# Substitutions in a nanobody against a phage head-closure protein

Our target was the head-closure protein from an unclassified member of the Caudoviricetes.

Target sequence: MTCNTNQNIGLEWVAGDTEHFVINRLDPDRVPIDMTGMTATMSLRRKVTDQDAAITMTGEITISEGKIDFTASSTQTRSLAAGRRVAKYVYDCQISDGINVTTLVGGTVTVSLDVTR

Starting nanobody, numbered sequentially along the chain: EVQLVESGGGTVQPGGSLRLSCEVSGTGFEIELMGWDRQAPGKQRELVATITSSGRTSYADSVKGRFAISRDKDKNTVYLEMNNLKPEDTAVYYCDVSYWDLDYEDVLESWGQGTQVTVSS

Co-folded model of the target and the binder:
């Protein structure tokens, strides 16, 4: 799934699949916003108030495209199911230059088992 | 707490069709996943079909192409259309719901009482 910044997006992931979440940061003229030297993270929690994330992913930034690609591995998505048919998480994606931290997007991730496997 | 009411089971000949229904009622929840399990005599319960709140479906290999799951979002009702039934489909079929409980703040799971499907040759 691909989104622009400042959105509240619900995600549906399948346990055991590799899942991607892509954020494009472009100005109104579709020019990439400069993310040189920045770090992007995506954290999933069972509840927004939890201190520890269930998982945290570092985004792969493609500066020339203004793109951040978060990948949850098959092992991570399987772990998020936690032995249940459905598990639900809240997430946010943040970007940092080492001084300032900005939340780009957040929402829910619903992880479900795939019967066809 | 949710309540599940299943209906539509019965006895049919091989090649026949049945349609199961399950109505989910109650307050304080949001449906995440609905589906059907079955359990044949002497066998373990198996997951047959699921449908997500967004309408994405998934099926066990043994029923793919013959069964179709659907839902009525207005009524919180899930259906299983079973076609070309075989003796090996004989089982008790259970409605299965995974839901977000607004008070408990977690996903809970509930099953119905079961409805018998018998395919006799």
């Amino acid at each position: 799934m691909t989104c622009n910044t400042n959105q509240n997006i619900g995600l549906e992931w399948v346990a055991g699949d590799t899942e991607h979440f892509v954020i494009n940061r472009l100005d109104p003229d579709r020019v990439p916003i400069d993310m040189t030297g920045m770090t992007a993270t995506m954290s999933l929690r069972r509840k927004v108030t939890d201190q520890d994330a269930a998982i945290t992913m570092t985004g792969e930034i493609t500066i020339s495209e203004g793109k951040i690609d978060f990948t949850a591995s098959s092992t991570q998505t399987r772990s998020l199911a936690a032995g249940r048919r459905v598990a639900k998480y809240v997430y946010d994606c943040q970007i940092s230059d080492g001084i300032n931290v900005t939340t780009l997007v957040g929402g829910t991730v619903t992880v479900s088992l795939d019967v066809t496997r | 707490e949710v309540q599940l009411v299943e209906s539509g089971g019965g006895t049919v000949q091989p090649g026949g069709s049945l349609r199961l229904s399950c109505e989910v009622s109650g307050t304080g929840f949001e449906i995440e996943l609905m589906g059907w399990d079955r359990q044949a005599p002497g066998k373990q319960r198996e997951l047959v079909a699921t449908i997500t709140s967004s309408g994405r479906t998934s099926y066990a290999d043994s029923v793919k192409g013959r069964f179709a799951i659907s839902r009525d979002k207005d009524k919180n009702t899930v259906y299983l259309e079973m076609n070309n039934l075989k003796p090996e489909d004989t089982a008790v079929y259970y409605c299965d719901v995974s839901y977000w409980d607004l008070d408990y703040e977690d996903v809970l799971e509930s099953w119905g009482q079961g409805t018998q499907v018998t395919v006799s040759s």

Every structure and effect you will meet here came from computation rather than experiment.

## Trial 1: Ser58Ile

We began with Ser58Ile, in the nanobody's CDR2. The serine hydrogen-bonded to target Asp114 and to the backbone of Val115, and it also rested against Val115. When we scored the variant, the predicted verdict was detrimental, so the starting design remained our baseline. No reliable bound arrangement emerged. Isoleucine has no hydroxyl, and it probably put a branched, greasy group where the target offered polar partners.

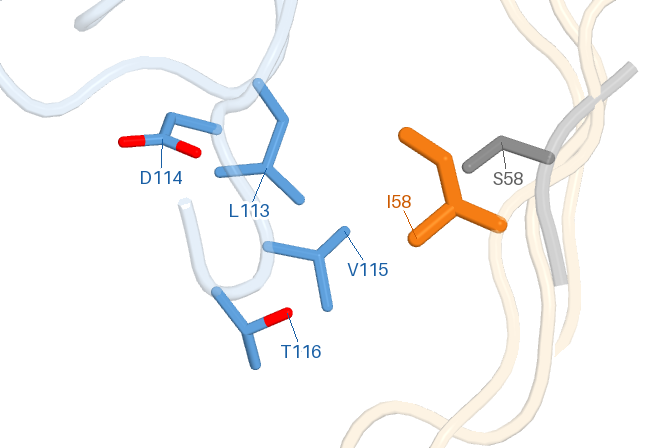
Ser58Ile near target Leu113, Asp114, Val115 and Thr116, with the old side chain in gray, the new one in orange and target residues in blue. Here and below, any dashes link polar atoms that lie close in one sampled model; the text follows the consensus of the predictions, so the two can differ.

## Trial 2: Ser98Asn

Next came CDR3, where Ser98 lay against target Val86. When Ser98Asn was introduced, the modelled complex was tighter, and this became the baseline. Asparagine touched the same valine and found no new partner, so the contacts did not explain the gain. Perhaps the amide filled the space a little better while staying polar.

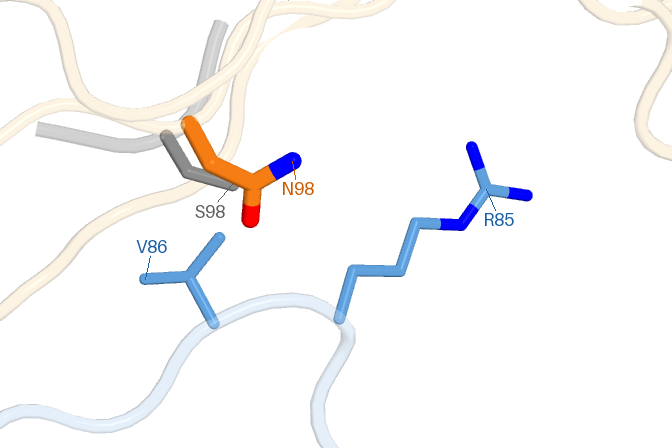
Ser98Asn beside target Arg85 and Val86.

## Trial 3: Asp106Phe

Asp106, also in CDR3, formed salt bridges with target Arg46 and Arg84. As far as predicted binding went, Asp106Phe was severely detrimental, and we kept the aspartate. The variant could not be placed on the target with confidence. An aromatic ring can stack on an arginine, but it cannot balance the charge, and these two arginines apparently needed an acid.

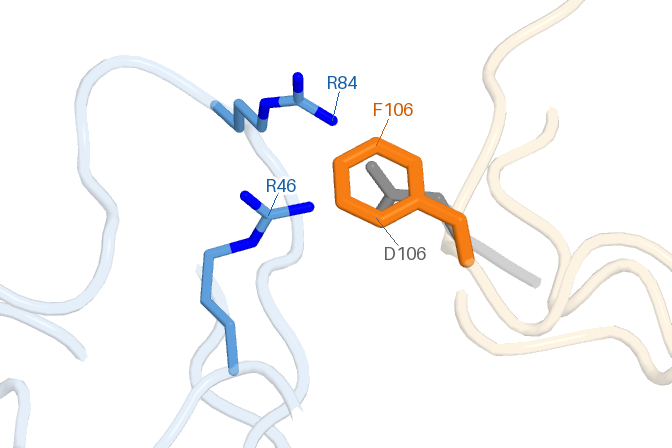
Asp106Phe with target Arg46 and Arg84.

## Trial 4: Asp103Glu

Asp103Glu lengthened a CDR3 acid that had no lasting contact with the target. The computed verdict was inconsequential, and the baseline stood. Glutamate found no steady partner either, so the extra methylene presumably just carried the same charge into solvent.

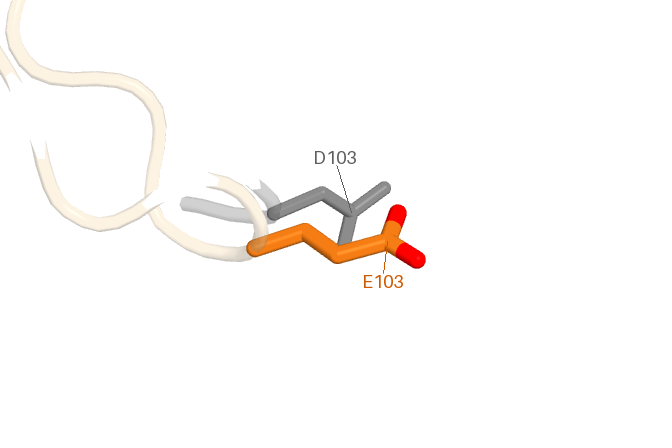
Asp103Glu, with no target residue near enough to be drawn.

## Trial 5: Leu33Met

Over in CDR1, Leu33 packed against target Val86. With Leu33Met in place, the predicted complex was tighter, and we carried the methionine forward alongside Asn98. It kept the valine contact and also reached target Arg85. Remember that arginine has a hydrocarbon stem beneath its charged tip, which a flexible, unbranched side chain may well have settled against.

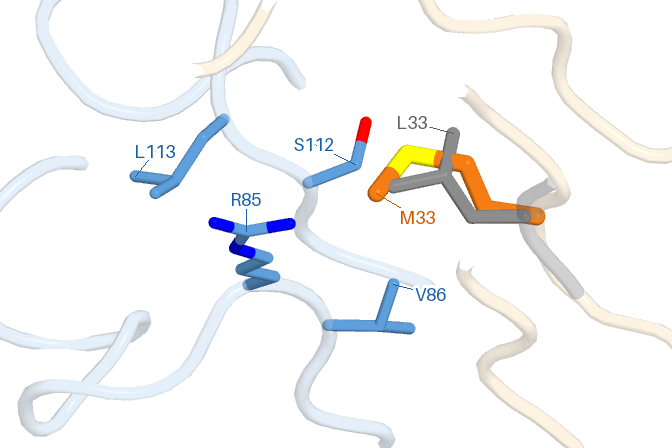
Leu33Met among target Arg85, Val86, Ser112 and Leu113.

## Trial 6: Asn98Met

Back in CDR3, Asn98Met replaced the amide lying against target Val86. For modelled binding, this was strongly detrimental, and Asn98 stayed. You might expect methionine to suit a valine neighbour, but no convincing complex came out. That left no contacts to inspect, though the loss of polar character was one possible cause.

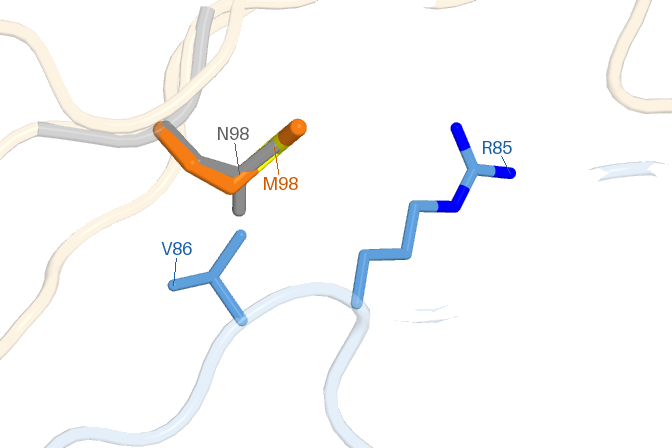
Asn98Met next to target Arg85 and Val86.

## Trial 7: Tyr59Asn/Asp96Gly

Two substitutions arrived together in Tyr59Asn/Asp96Gly. Tyr59, in CDR2, only grazed target Val115 and Thr116, while Asp96, in CDR3, made a salt bridge with target Arg85. The pair's predicted verdict was heavily detrimental, and neither was kept. The binding mode became uncertain. Removing the acid was the obvious suspect, but glycine could also have loosened the chain, and the tyrosine might have supported the nanobody's own fold. We could not separate these effects.

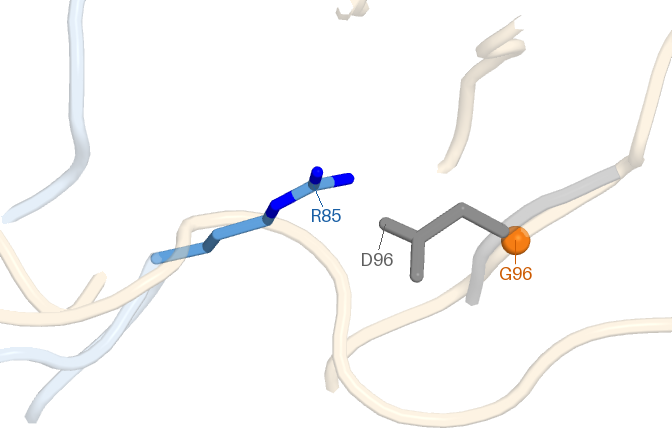
Asp96Gly near target Arg85, with the variant superimposed on the earlier design's pose.

## Trial 8: Asn98Arg

Asn98Arg put a long, charged side chain in place of the nanobody's asparagine against target Val86. When it was introduced, the modelled complex was much weaker, so the baseline held. There was no dependable pose to examine. A plausible reading was that the new positive charge sat too close to the target's own Arg85.

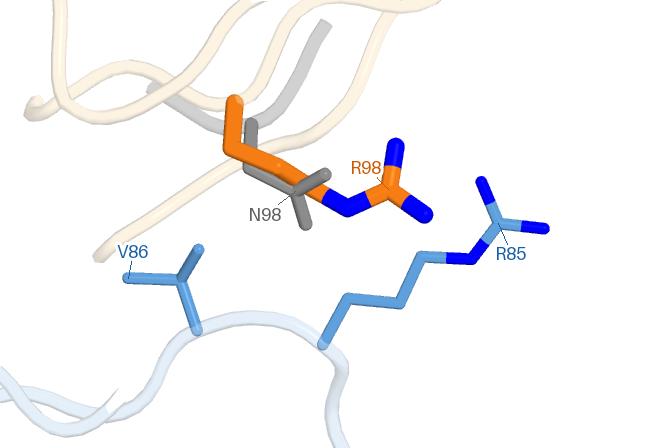
Asn98Arg alongside target Arg85 and Val86.

## Trial 9: Asp103Glu

Asp103Glu came up again, now on the baseline containing Met33, where the CDR3 aspartate still had no steady partner. As far as computed binding went, it was neutral, and we retained Asp103. Once more glutamate made no stable contact, which suggested that this side chain lay outside the working interface.

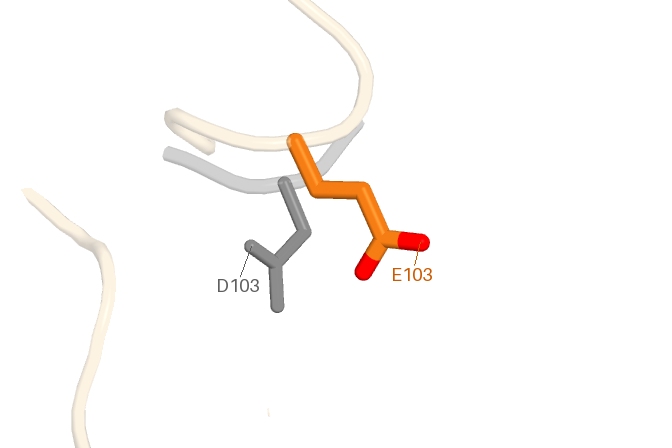
Asp103Glu in the Met33 background, with no target residue within drawing range.

## Trial 10: Asn98Gln

Asn98Gln extended the CDR3 amide on target Val86 by one carbon. We scored the variant as inconsequential for predicted binding, and asparagine stayed. Glutamine touched both Arg85 and Val86 on the target, without any evident benefit. But notice that it was tolerated where methionine, of similar length, was not. Size alone therefore seemed a poor explanation, and the position appeared to prefer an uncharged polar group.

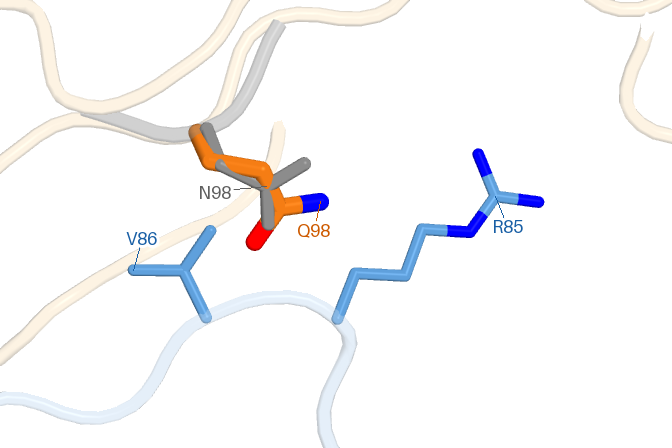
Asn98Gln with target Arg85 and Val86.

## Trial 11: Thr52Arg

In CDR2, Thr52 hydrogen-bonded to target Glu12. When Thr52Arg was introduced, the modelled complex was essentially no different, and the baseline was unchanged. Instead of pairing with the glutamate, the arginine hydrogen-bonded to target Ser112 and the backbone of Leu113. Meanwhile, the nanobody's Arg56 lost its own bond to Ser112. The gains and losses probably cancelled.

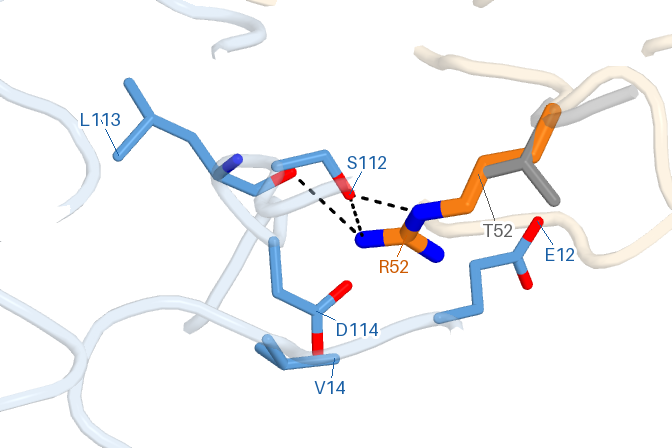
Thr52Arg amid target Glu12, Val14, Ser112, Leu113 and Asp114.

## Trial 12: Ser53Asp

One step along CDR2, Ser53 just brushed target Glu12. For predicted binding, Ser53Asp was neutral, and it was not adopted. The aspartate made no persistent contact, although the nanobody's Arg56 gained a salt bridge with Glu12. That bridge may have been offset by bringing two acids near each other, or it may simply have been worth little.

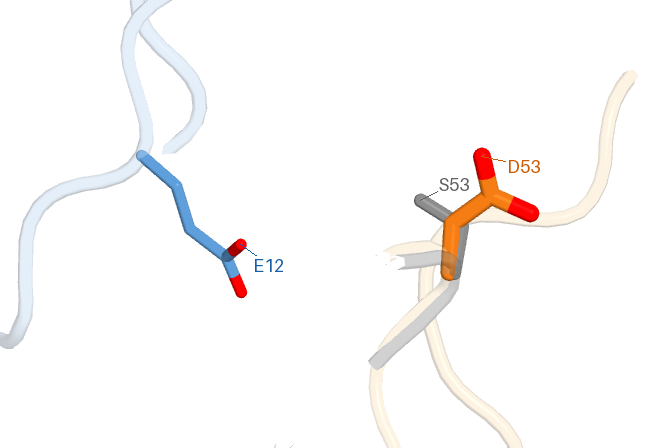
Ser53Asp near target Glu12.

## Trial 13: Ser54Asn

Ser54Asn changed another CDR2 residue that hydrogen-bonded to target Glu12. Its computed verdict was inconsequential, leaving the baseline as it was. Asparagine kept the bond and also packed against the glutamate, and nanobody Asp96 gained packing on target Arg85. However, nanobody Thr52 lost its bond to Glu12. This looked like a reshuffling of contacts with little net value.

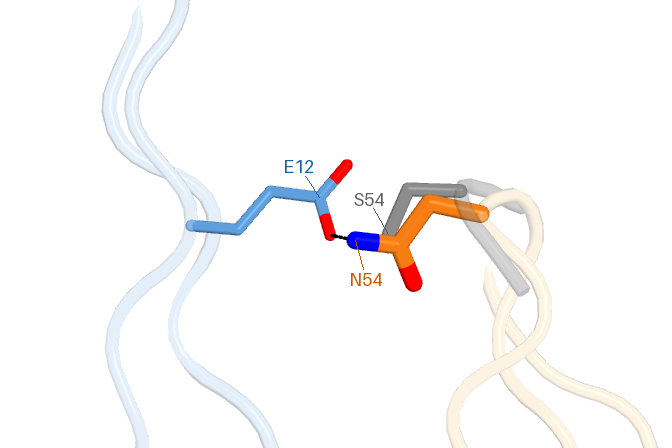
Ser54Asn beside target Glu12.

## Trial 14: Ser58Arg

Ser58Arg returned us to the CDR2 serine that bonded to target Asp114 and the Val115 backbone. With this substitution, the predicted complex was weaker, so Ser58 remained. Arginine still leaned on Val115, but it made neither hydrogen bond and no salt bridge with Asp114. Nanobody Thr52 also lost its bond to target Glu12. A complementary charge apparently counted for little on a side chain too long to use it.

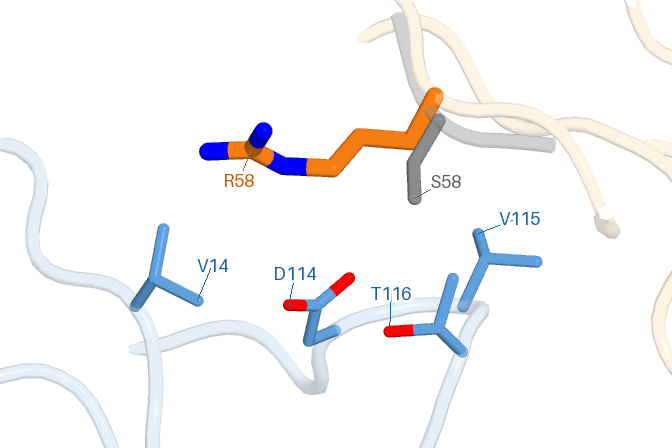
Ser58Arg with target Val14, Asp114, Val115 and Thr116.

## Trial 15: Met33Tyr

Met33, in CDR1, rested on target Arg85 and Val86. As far as modelled binding went, Met33Tyr was detrimental, and we kept methionine. Tyrosine touched the same two residues, so the clues lay elsewhere. Nanobody Glu109 lost its salt bridge with target Arg85, and nanobody Arg56 lost its hydrogen bond to target Ser112. The rigid ring probably shifted neighbours that the slimmer leucine and methionine had left room for.

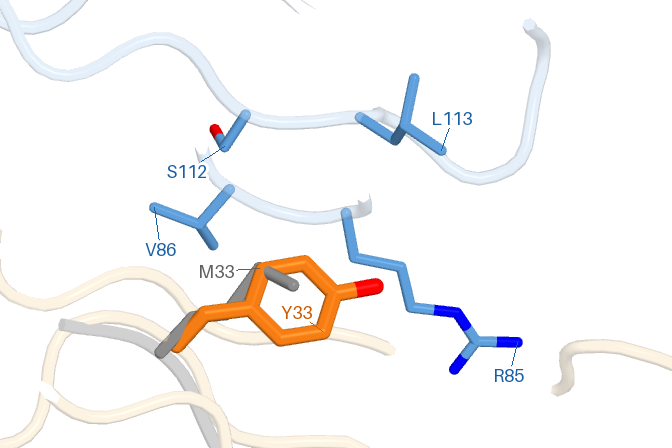
Met33Tyr among target Arg85, Val86, Ser112 and Leu113.

## Trial 16: Ser54Phe/Leu102Tyr

Ser54Phe/Leu102Tyr replaced the CDR2 serine bonded to target Glu12, along with a CDR3 leucine that had no regular target contact. The predicted verdict was beneficial, and both substitutions joined the baseline.

Phe54 gave up the hydrogen bond but lay across target Gly10, Leu11 and Glu12. Glycine leaves a strand's backbone exposed, which can make a good shelf for a flat ring. Nanobody Thr52 gained packing on Glu12, while Arg56 added a salt bridge to Glu12 and a hydrogen bond to the target's Leu113 backbone. Tyr102 stayed out of steady contact. That made phenylalanine the likelier contributor, although neither substitution was tried alone.

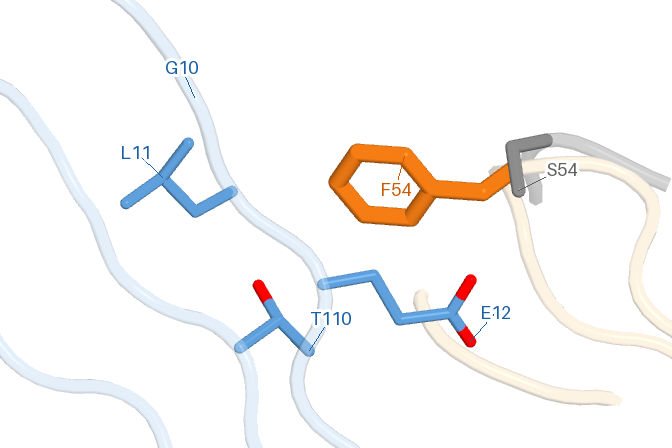
Ser54Phe with target Gly10, Leu11, Glu12 and Thr110.

## Trial 17: Thr50Ile

Thr50, in CDR2, sat against target Val115. When Thr50Ile was introduced, the computed complex was tighter, giving us a new baseline. Isoleucine kept the valine contact and added target Leu113. It preserved threonine's branched shape while trading the hydroxyl for more hydrocarbon, which probably suited those two nonpolar partners.

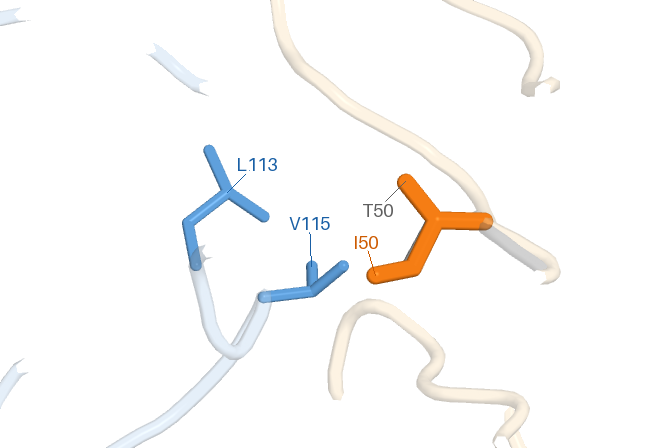
Thr50Ile beside target Leu113 and Val115.

## Trial 18: Ser58Tyr

Ser58Tyr offered a hydroxyl on a ring in place of the CDR2 serine bonded to target Asp114 and the Val115 backbone. For predicted binding, it was severely detrimental, and the baseline stood. Tyrosine touched Val115 but made neither bond. Nanobody Leu47 also lost contact with target Arg85 and Leu113, and nanobody Arg56 lost its bond to the Leu113 backbone. Taken with isoleucine and arginine, this suggested that the site needed a hydroxyl held close to the main chain, with little extra bulk.

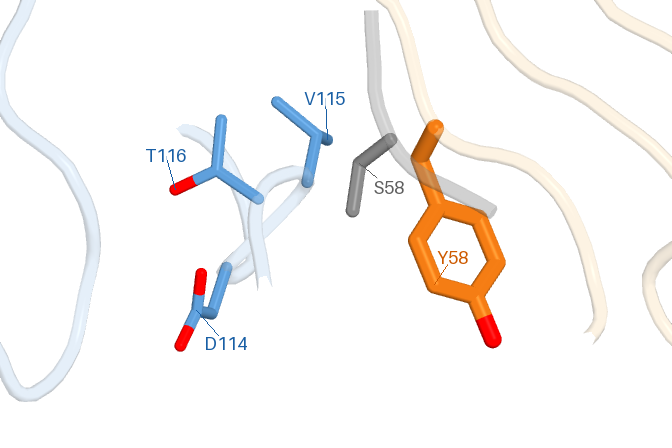
Ser58Tyr near target Asp114, Val115 and Thr116.

## The best design and what the target wanted

The best design was the baseline from trial 17, carrying Leu33Met/Thr50Ile/Ser54Phe/Ser98Asn/Leu102Tyr. It was predicted to bind far better than the starting nanobody, through a confidently modelled interface.

Final sequence: EVQLVESGGGTVQPGGSLRLSCEVSGTGFEIEMMGWDRQAPGKQRELVAIITSFGRTSYADSVKGRFAISRDKDKNTVYLEMNNLKPEDTAVYYCDVNYWDYDYEDVLESWGQGTQVTVSS

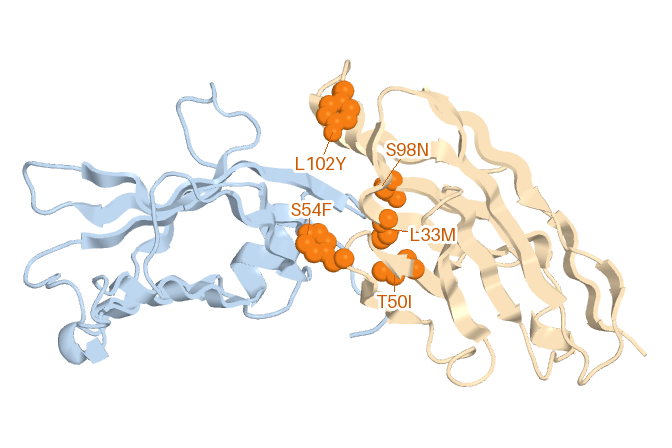
The whole final complex, with the target in pale blue, the nanobody in pale orange and the side chains that differ from the start as orange spheres.

So what did the predictions favor? First, they favored acids facing the target's basic residues. Nanobody Asp106 paired with Arg46 and Arg84, while Asp37, Asp96 and Glu109 surrounded Arg85, and Glu32 met Lys88. Only Asp106 was tested alone, so the value of the others was inferred.

Second, they favored well-fitted packing. Around target Arg85 and Val86, that meant a flexible methionine at nanobody position 33 and an uncharged amide at 98. Against target Leu113 and Val115, it meant a branched hydrophobe at 50, next to framework Leu47. A ring at 54 probably helped by covering the target's Gly10 to Glu12, with nanobody Thr52 and Arg56 supplying polar partners for that glutamate.

Third, they favored a small serine at nanobody position 58, bonded to target Asp114 and the Val115 backbone. The changes to avoid in the binder were larger residues there, tyrosine at 33, methionine or arginine at 98, and loss of the acid at 106. Extra contacts alone often left predicted binding unchanged, and the most promising substitutions extended the packing while leaving the surrounding polar network in place.